# A minibinder against a CHC2-type zinc finger protein

The starting design is a 92-residue minibinder that meets its target, a zinc finger CHC2-type domain-containing protein from Burkholderiales, with a face of β-strands and the loops around them. All structures and binding outcomes described here come from computation rather than measurement.

Target sequence: MGDFIRDQLPEPLSYFESQGLKLSPRGKWRTTECKFHSGSDSMRINTTSGAWVCMSCAAKGGDVLAYHMAANCLDFISAAKDLGAWQDDGKPGKHHRPKPLPATEAIRVLAFESNLTAIAAANLAHGVVLSNKDRARLLVAAGRIQHVAEVFA

Starting design: GDHDYALRATEIFTPAQPELAVAALKRRIREAGFAIDTMERLPDPDPERPPDQAFLFTLHSVADPERRYRAFMNLEVRDGDLEASLDVIRVN

Computed backbone of the complex, before any changes:
């Protein structure tokens, strides 16, 4: 068992450069190639949030984890581990949640889990077969989203 | 795929007034012969820079409505000014 720790995701600029992308020289939104349809400068990447959108094929995601999953055909846990954002079993993080979920944390959970779901759907549309582990992770995502909705209903 | 832009523009707005910049660039799109079909403001989770905004548009050519385009509009504050850019590409 383990937990995803969003604050341990790499900074977006560093991440995208580490993937060999040549980013335009300045600004919050940078231009680079789209690896999803072989576009030379159709991808727009937000260096603050890690959001990305291809203006040609409309491939998109909300953070670097979503990009890492889509670009490398990885399941969620594998991508999170690659990015150093997965904390394995035995870590004490779980017992530090006695208080109600703050709205800002709830929004972060919704953004991440819905984005993971969208990436899985995009992978299916591109012919990527989801493993049994990937399918199980999607059910966890749905459960987490539903929990947030119940807390704030 | 190559970067064959149907339209490319950058404009500086002083003082930074995002609503005026958006209106001006939408007018630029229409003057270039496009009709705007949809406009989506892209999410930006950085509330510390509220004038910064980005939009994705779908467009079609007025002269040839079967020609479809997308536009990316970006507004960023730089040194008290608002730099607004617009990229338009054909997608079919």
């Amino acid at each position: 068992m383990g937990d995803f720790i969003r604050d341990q995701l790499p900074e977006p600029l560093s991440y995208f450069e580490s993937q060999g992308l040549k980013l335009s020289p300045r600004g919050k939104w940078r231009t680079t190639e789209c690896k999803f349809h072989s576009g030379s400068d159709s991808m727009r990447i937000n260096t603050t949030s890690g959001a990305w959108v291809c203006m040609s094929c409309a491939a998109k995601g909300g953070d670097v984890l979503a990009y890492h999953m889509a670009a490398n055909c990885l399941d969620f846990i594998s991508a999170a581990k690659d990015l150093g954002a997965w904390q394995d079993d035995g870590k004490p993080g779980k017992h530090h949640r006695p208080k109600p979920l703050p709205a800002t944390e709830a929004i972060r959970v919704l953004a991440f889990e819905s984005n993971l779901t969208a990436i899985a759907a995009a992978n299916l549309a591109h012919g990527v077969v989801l493993s049994n582990k990937d399918r199980a992770r999607l059910l966890v995502a749905a459960g987490r989203i539903q929990h947030v909705a119940e807390v704030f209903a | 795929g190559d970067h064959d832009y149907a339209l490319r523009a950058t404009e500086i707005f002083t003082p930074a007034q995002p609503e005026l910049a958006v209106a001006a660039l939408k007018r630029r799109i229409r003057e270039a012969g496009f009709a705007i079909d949809t406009m989506e403001r892209l999410p930006d989770p950085d509330p510390e820079r509220p004038p910064d905004q980005a939009f994705l548009f779908t467009l079609h050519s007025v002269a040839d409505p079967e020609r479809r385009y997308r536009a990316f509009m970006n507004l960023e504050v730089r040194d008290g000014d608002l730099e607004a850019s617009l990229d338009v590409i054909r997608v079919n």

Strand 4 of the binder runs across the site. Its R70 hydrogen-bonds to the backbone of target M55 and S56, its F72 rests against target W29, R44 and M55, and its E76 and R78 meet the target loop from R26 to K28. Alongside, binder L56 on strand 3 touches target M55. Salt bridges join binder E40, D52, E83 and D87 to target K60, K28, R26 and R44, respectively.

Each mutant is made from, and compared with, the baseline, meaning the best design so far. Mutations always refer to the binder.

## Strand 3 and the loops around the site

The first mutant combines D46L, in a loop, with L56Y, on strand 3. Versus the baseline, it is predicted to be the weaker binder. Binder D46 only grazes target K28 and T48, whereas leucine settles against T48. The tyrosine lies on target V53 instead of M55. Binder F72 also gains contact with target V53, while binder E76 stops packing against target K28. Neither mutation can be blamed separately, and both are dropped.

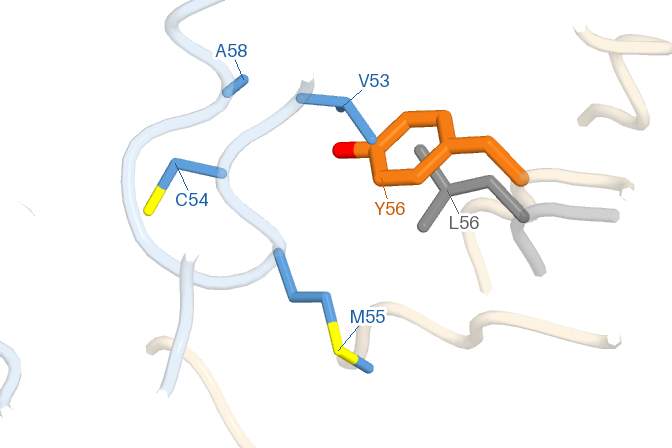
L56Y beside target V53, M55 and A58, with the old side chain in gray, the new one in orange and target residues in blue. Dashes in these pictures mark polar contacts in a single prediction; some don't hold up in repeat predictions, and the text doesn't count them.

For R78M, on strand 4, the computed comparison with the baseline comes out better. The arginine lies against target R26, bringing two positive charges together. Methionine keeps that contact with a long, uncharged side chain, so the gain probably comes from relieving repulsion. Although binder D52 no longer packs against target K28, R78M enters the baseline.

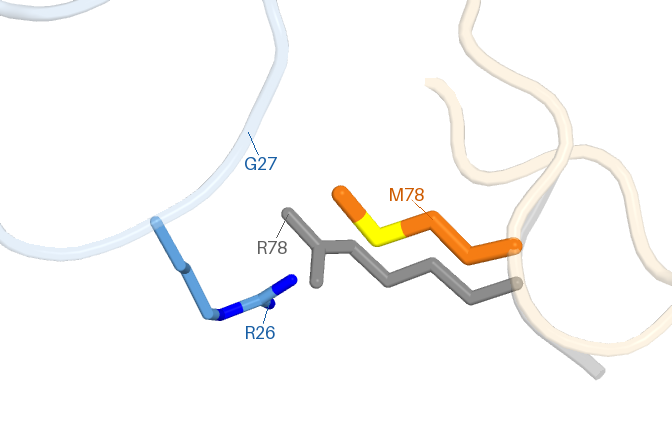
R78M next to target R26 and G27.

## Along strand 4

Under R70W, interaction with the target is expected to be strongly disfavoured. In the baseline, binder R70 lies along target M55 and hydrogen-bonds to the backbone of target S56. With tryptophan, no reliable bound arrangement emerges. A rigid, bulky ring is presumably a poor substitute for a flexible chain that carries hydrogen-bond donors at its tip.

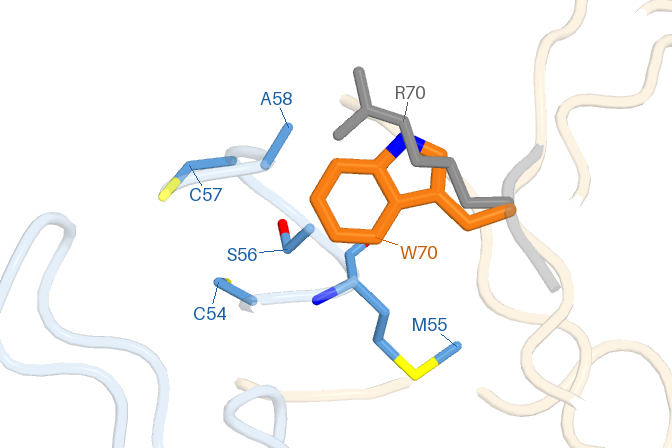
R70W laid onto the baseline pose, beside target residues C54 through A58.

Against the target, the F72N mutant is predicted to perform far worse than the baseline. Binder F72 sits among target W29, R44 and M55, whose side chains all offer good surfaces for an aromatic ring. Asparagine is smaller and polar, and the mutant cannot be placed on the target with confidence. Lost nonpolar packing is the likely cause.

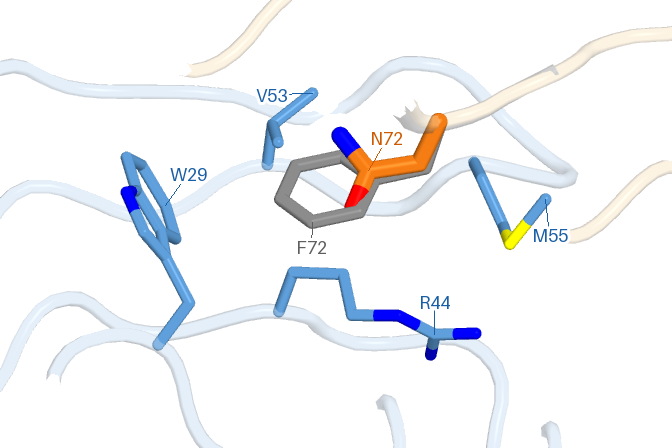
F72N superimposed on the baseline pose, with target W29, R44, V53 and M55.

Carrying A71V, the binder is expected to bind worse than the baseline. Alanine and valine alike only brush target M55. Binder D52 regains its packing with target K28, and binder R70 its hydrogen bond to the backbone of target M55. These contacts do not explain the decline, and alanine stays.

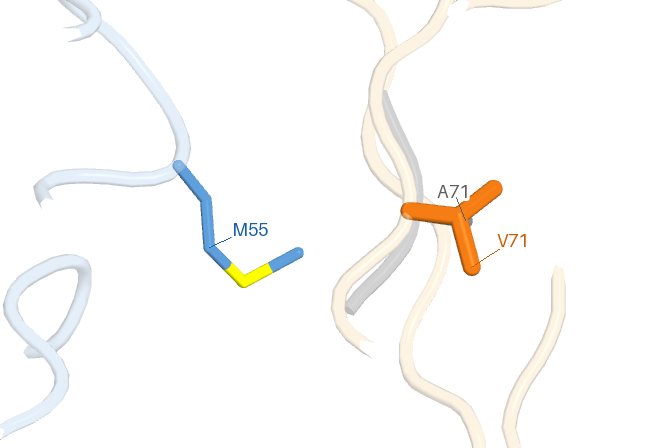
A71V near target M55.

Versus the baseline, the E76K mutant is predicted to be a much weaker binder. Binder E76 fits against target G27 and K28 and accepts a hydrogen bond from the K28 backbone. Lysine cannot accept that bond, and it brings positive charge to a target loop that already carries R26 and K28. Either effect could explain why the mutant has no dependable modelled position.

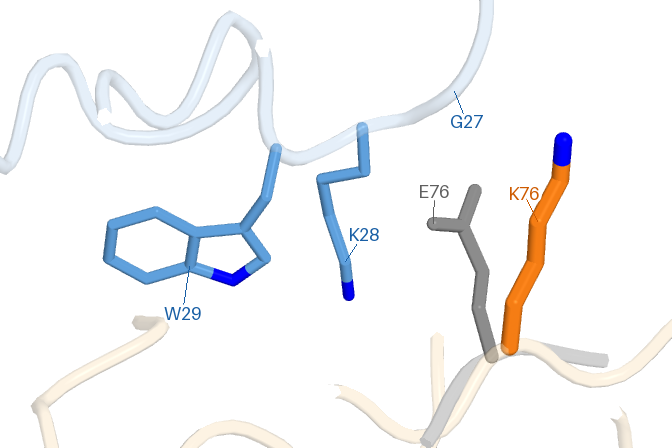
E76K beside target G27, K28 and W29.

With R70Y set against the baseline, the computed verdict is far worse. As with tryptophan, the way the binder would sit is uncertain. Tyrosine can donate a hydrogen bond, but its ring probably cannot follow the path that arginine takes over target M55 to the backbone of target S56.

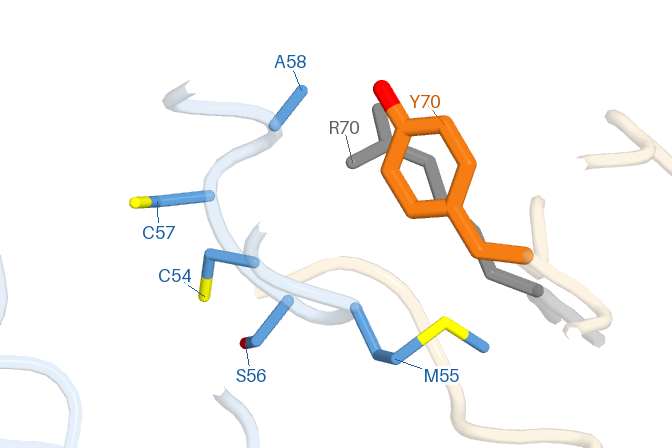
R70Y alongside target residues C54 through A58.

Under F72G, binding is predicted to be heavily disfavoured relative to the baseline. Glycine removes the whole side chain from among target W29, R44 and M55, and no convincing complex results. It may also loosen the strand, but the similar outcome with asparagine points to missing hydrophobic bulk as the shared problem.

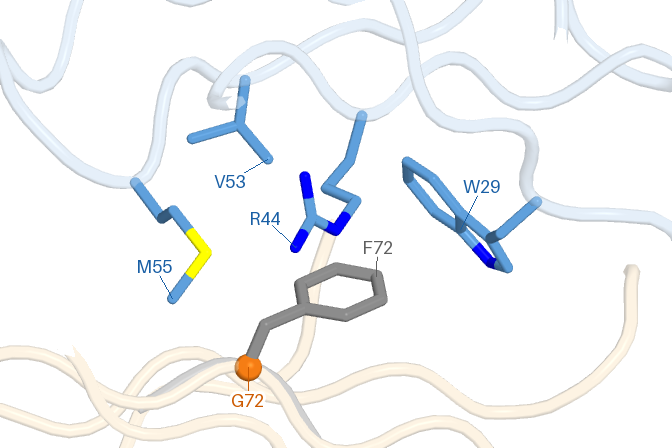
F72G placed on the baseline pose, with target W29, R44, V53 and M55.

## Helix 1 and the loop facing target K28

The P18A mutant, altered in helix 1, is modelled as performing better against the target than the baseline. Neither proline nor alanine makes lasting contact with the target. Elsewhere, binder D52 packs against target K28 and binder R70 bonds to the backbone of target M55, while binder L56 loses its packing with that methionine. The benefit seems indirect, perhaps because alanine suits a helix better than proline does. P18A joins R78M in the baseline.

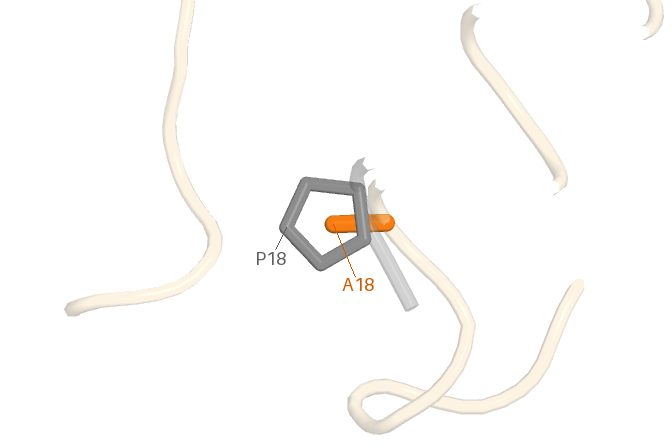
P18A, with no target residue near enough to be drawn.

Carrying the loop mutation D44E, the binder is expected to bind about as well as the baseline. Aspartate both packs against target K28 and forms a salt bridge with it, while the longer glutamate keeps only the bridge. Binder L56 and M78 gain contact with target M55 and G27, respectively. In return, binder D46 loses its salt bridge to target K28, binder D52 its packing there, and binder R70 its bond to the target M55 backbone. The changes appear to cancel, and D44 is retained.

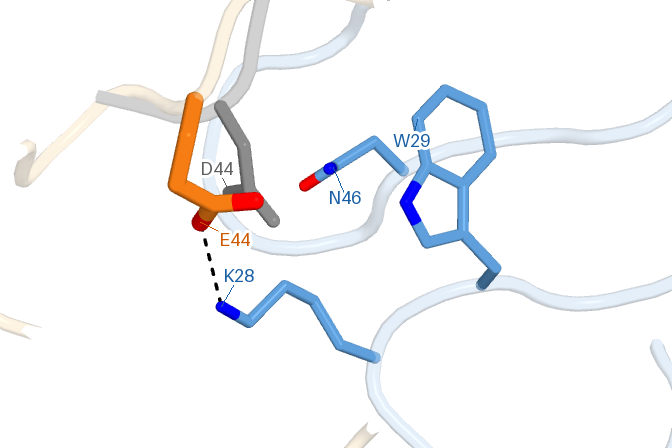
D44E with target K28, W29 and N46.

## The patch around target M55 and R44

Versus the baseline, the F72M mutant is the weaker binder in the prediction. Methionine still reaches target W29, R44 and M55. Binder M78 gains contact with target G27, and binder D46 loses its salt bridge with target K28. The penalty is smaller than for asparagine or glycine, which suggests that hydrophobic bulk does part of the job and a flat, rigid ring does it better.

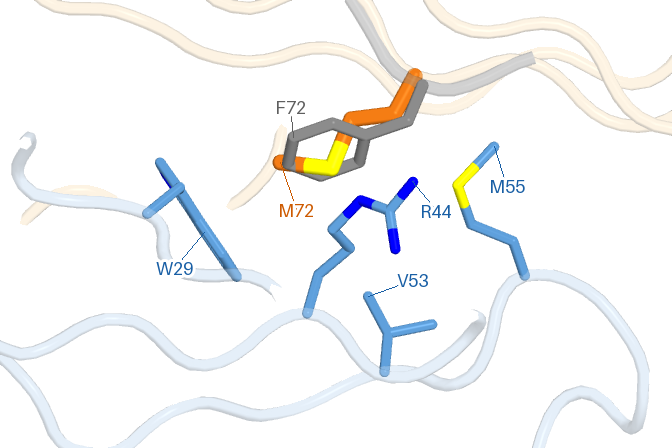
F72M among target W29, R44, V53 and M55.

For R70K, the computed comparison with the baseline comes out worse. Lysine preserves the positive charge and the packing against target M55, but not the hydrogen bonds to the backbone of target M55 and S56. Binder G1 and D2 form new hydrogen bonds with target S40, while binder E40 and D46 lose their salt bridges and binder D87 leaves target M55. Lysine costs less than the aromatic residues, so a flexible, positive chain seems helpful here, with arginine's branched tip adding the backbone bonds.

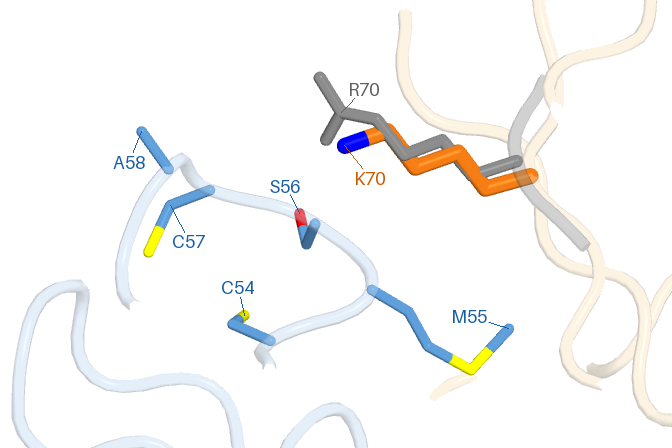
R70K next to target residues C54 through A58.

Under D87W, on strand 5, the predicted interaction is much less favourable than in the baseline. Aspartate pairs with target R44 and rests against target M55, whereas tryptophan hardly reaches either. The binder shifts, losing the links from its H3 to target D41, its Y5 to target R44 and its D46 to target K28. Trading a compact charged group for a large ring probably both removes an anchor and spoils the fit.

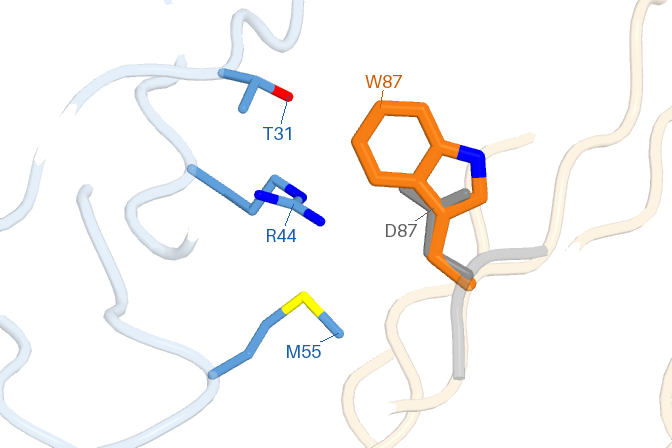
D87W near target T31, R44 and M55.

## Around target R26 to W29, and across to V53

Against the target, the loop mutant P43K is predicted to perform roughly on par with the baseline. Proline only skims target W29, and lysine finds no stable partner. The hydrogen bond from binder Y5 to target R44 disappears without evident cost. This side chain seems to matter little here, and the mutation is not kept.

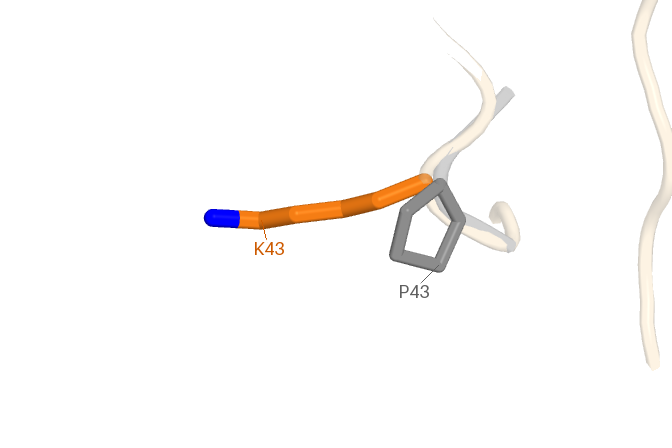
P43K, with no target residue close enough to show.

Carrying E76R, the binder is expected to bind far worse than the baseline. Arginine lies against target R26 and bonds to its backbone, giving up glutamate's hold on target G27 and K28. Target K28 also loses its salt bridge with binder D46 and its packing with binder D52, and binder Y5 no longer bonds to target R44. Together with E76K, this suggests that the basic target loop favours an acidic hydrogen-bond acceptor, even when a positive residue finds other contacts.

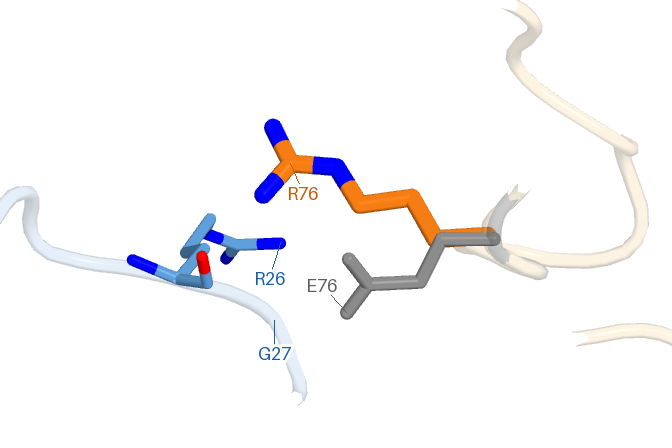
E76R beside target R26 and G27, with the baseline binder laid onto the mutant's pose.

Another mutant pairs P51A, in a loop, with L56F, on strand 3. Versus the baseline, it is predicted to be the stronger binder. Binder position 51 has no persistent target contact before or after. Binder L56 only grazes target V53, but phenylalanine covers both V53 and M55. Binder F72 now reaches target V53 too, and binder P43 touches target A51 and bonds through its backbone to target S49, although binder D46 loses its salt bridge. Fuller hydrophobic packing is a plausible explanation, but a loop adjustment from P51A cannot be excluded. Both mutations are kept.

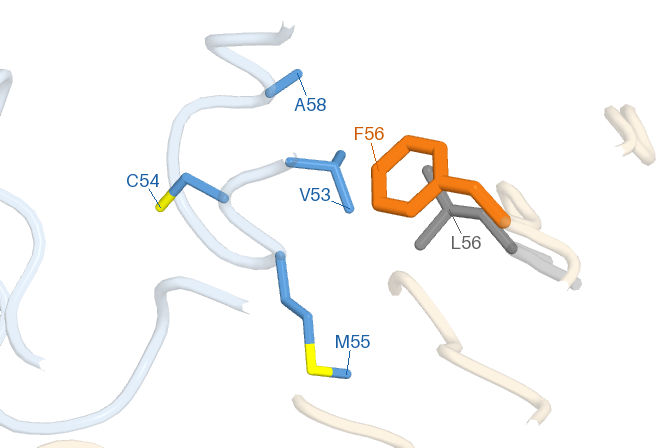
L56F beside target V53, C54, M55 and A58.

## The interface as a whole

The best design carries P18A, P51A, L56F and R78M. It is predicted to bind far better than the starting design, and its interface is modelled with confidence.

Final design: GDHDYALRATEIFTPAQAELAVAALKRRIREAGFAIDTMERLPDPDPERPADQAFFFTLHSVADPERRYRAFMNLEVMDGDLEASLDVIRVN

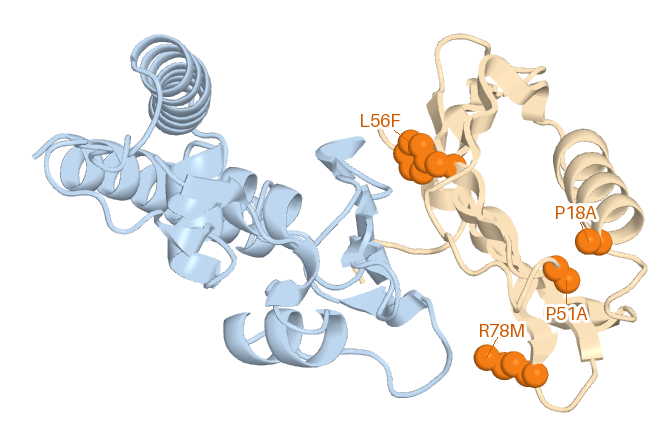
The whole final complex, with the target in pale blue, the binder in pale orange and the side chains changed by P18A, P51A, L56F and R78M as orange spheres.

The predictions favour a binder that covers target W29, V53 and M55 with nonpolar side chains. Phenylalanine is the best residue tried at binder position 72, where methionine is weaker and small or polar residues are much weaker. Phenylalanine also appears to suit position 56, though it is tested only together with P51A.

Around this patch, the predictions favour specific polar partners on the binder: arginine at 70 for the backbone of target M55 and S56, glutamate at 76 for the backbone of target K28, and aspartate at 87 for target R44. Uncharged methionine is preferred at binder position 78, beside target R26, and alanine over proline at position 18 in the binder's helix. The changes to avoid in the binder are aromatic rings at 70, tryptophan at 87, valine at 71, and positive charge at 76 or 78, facing the target's basic loop.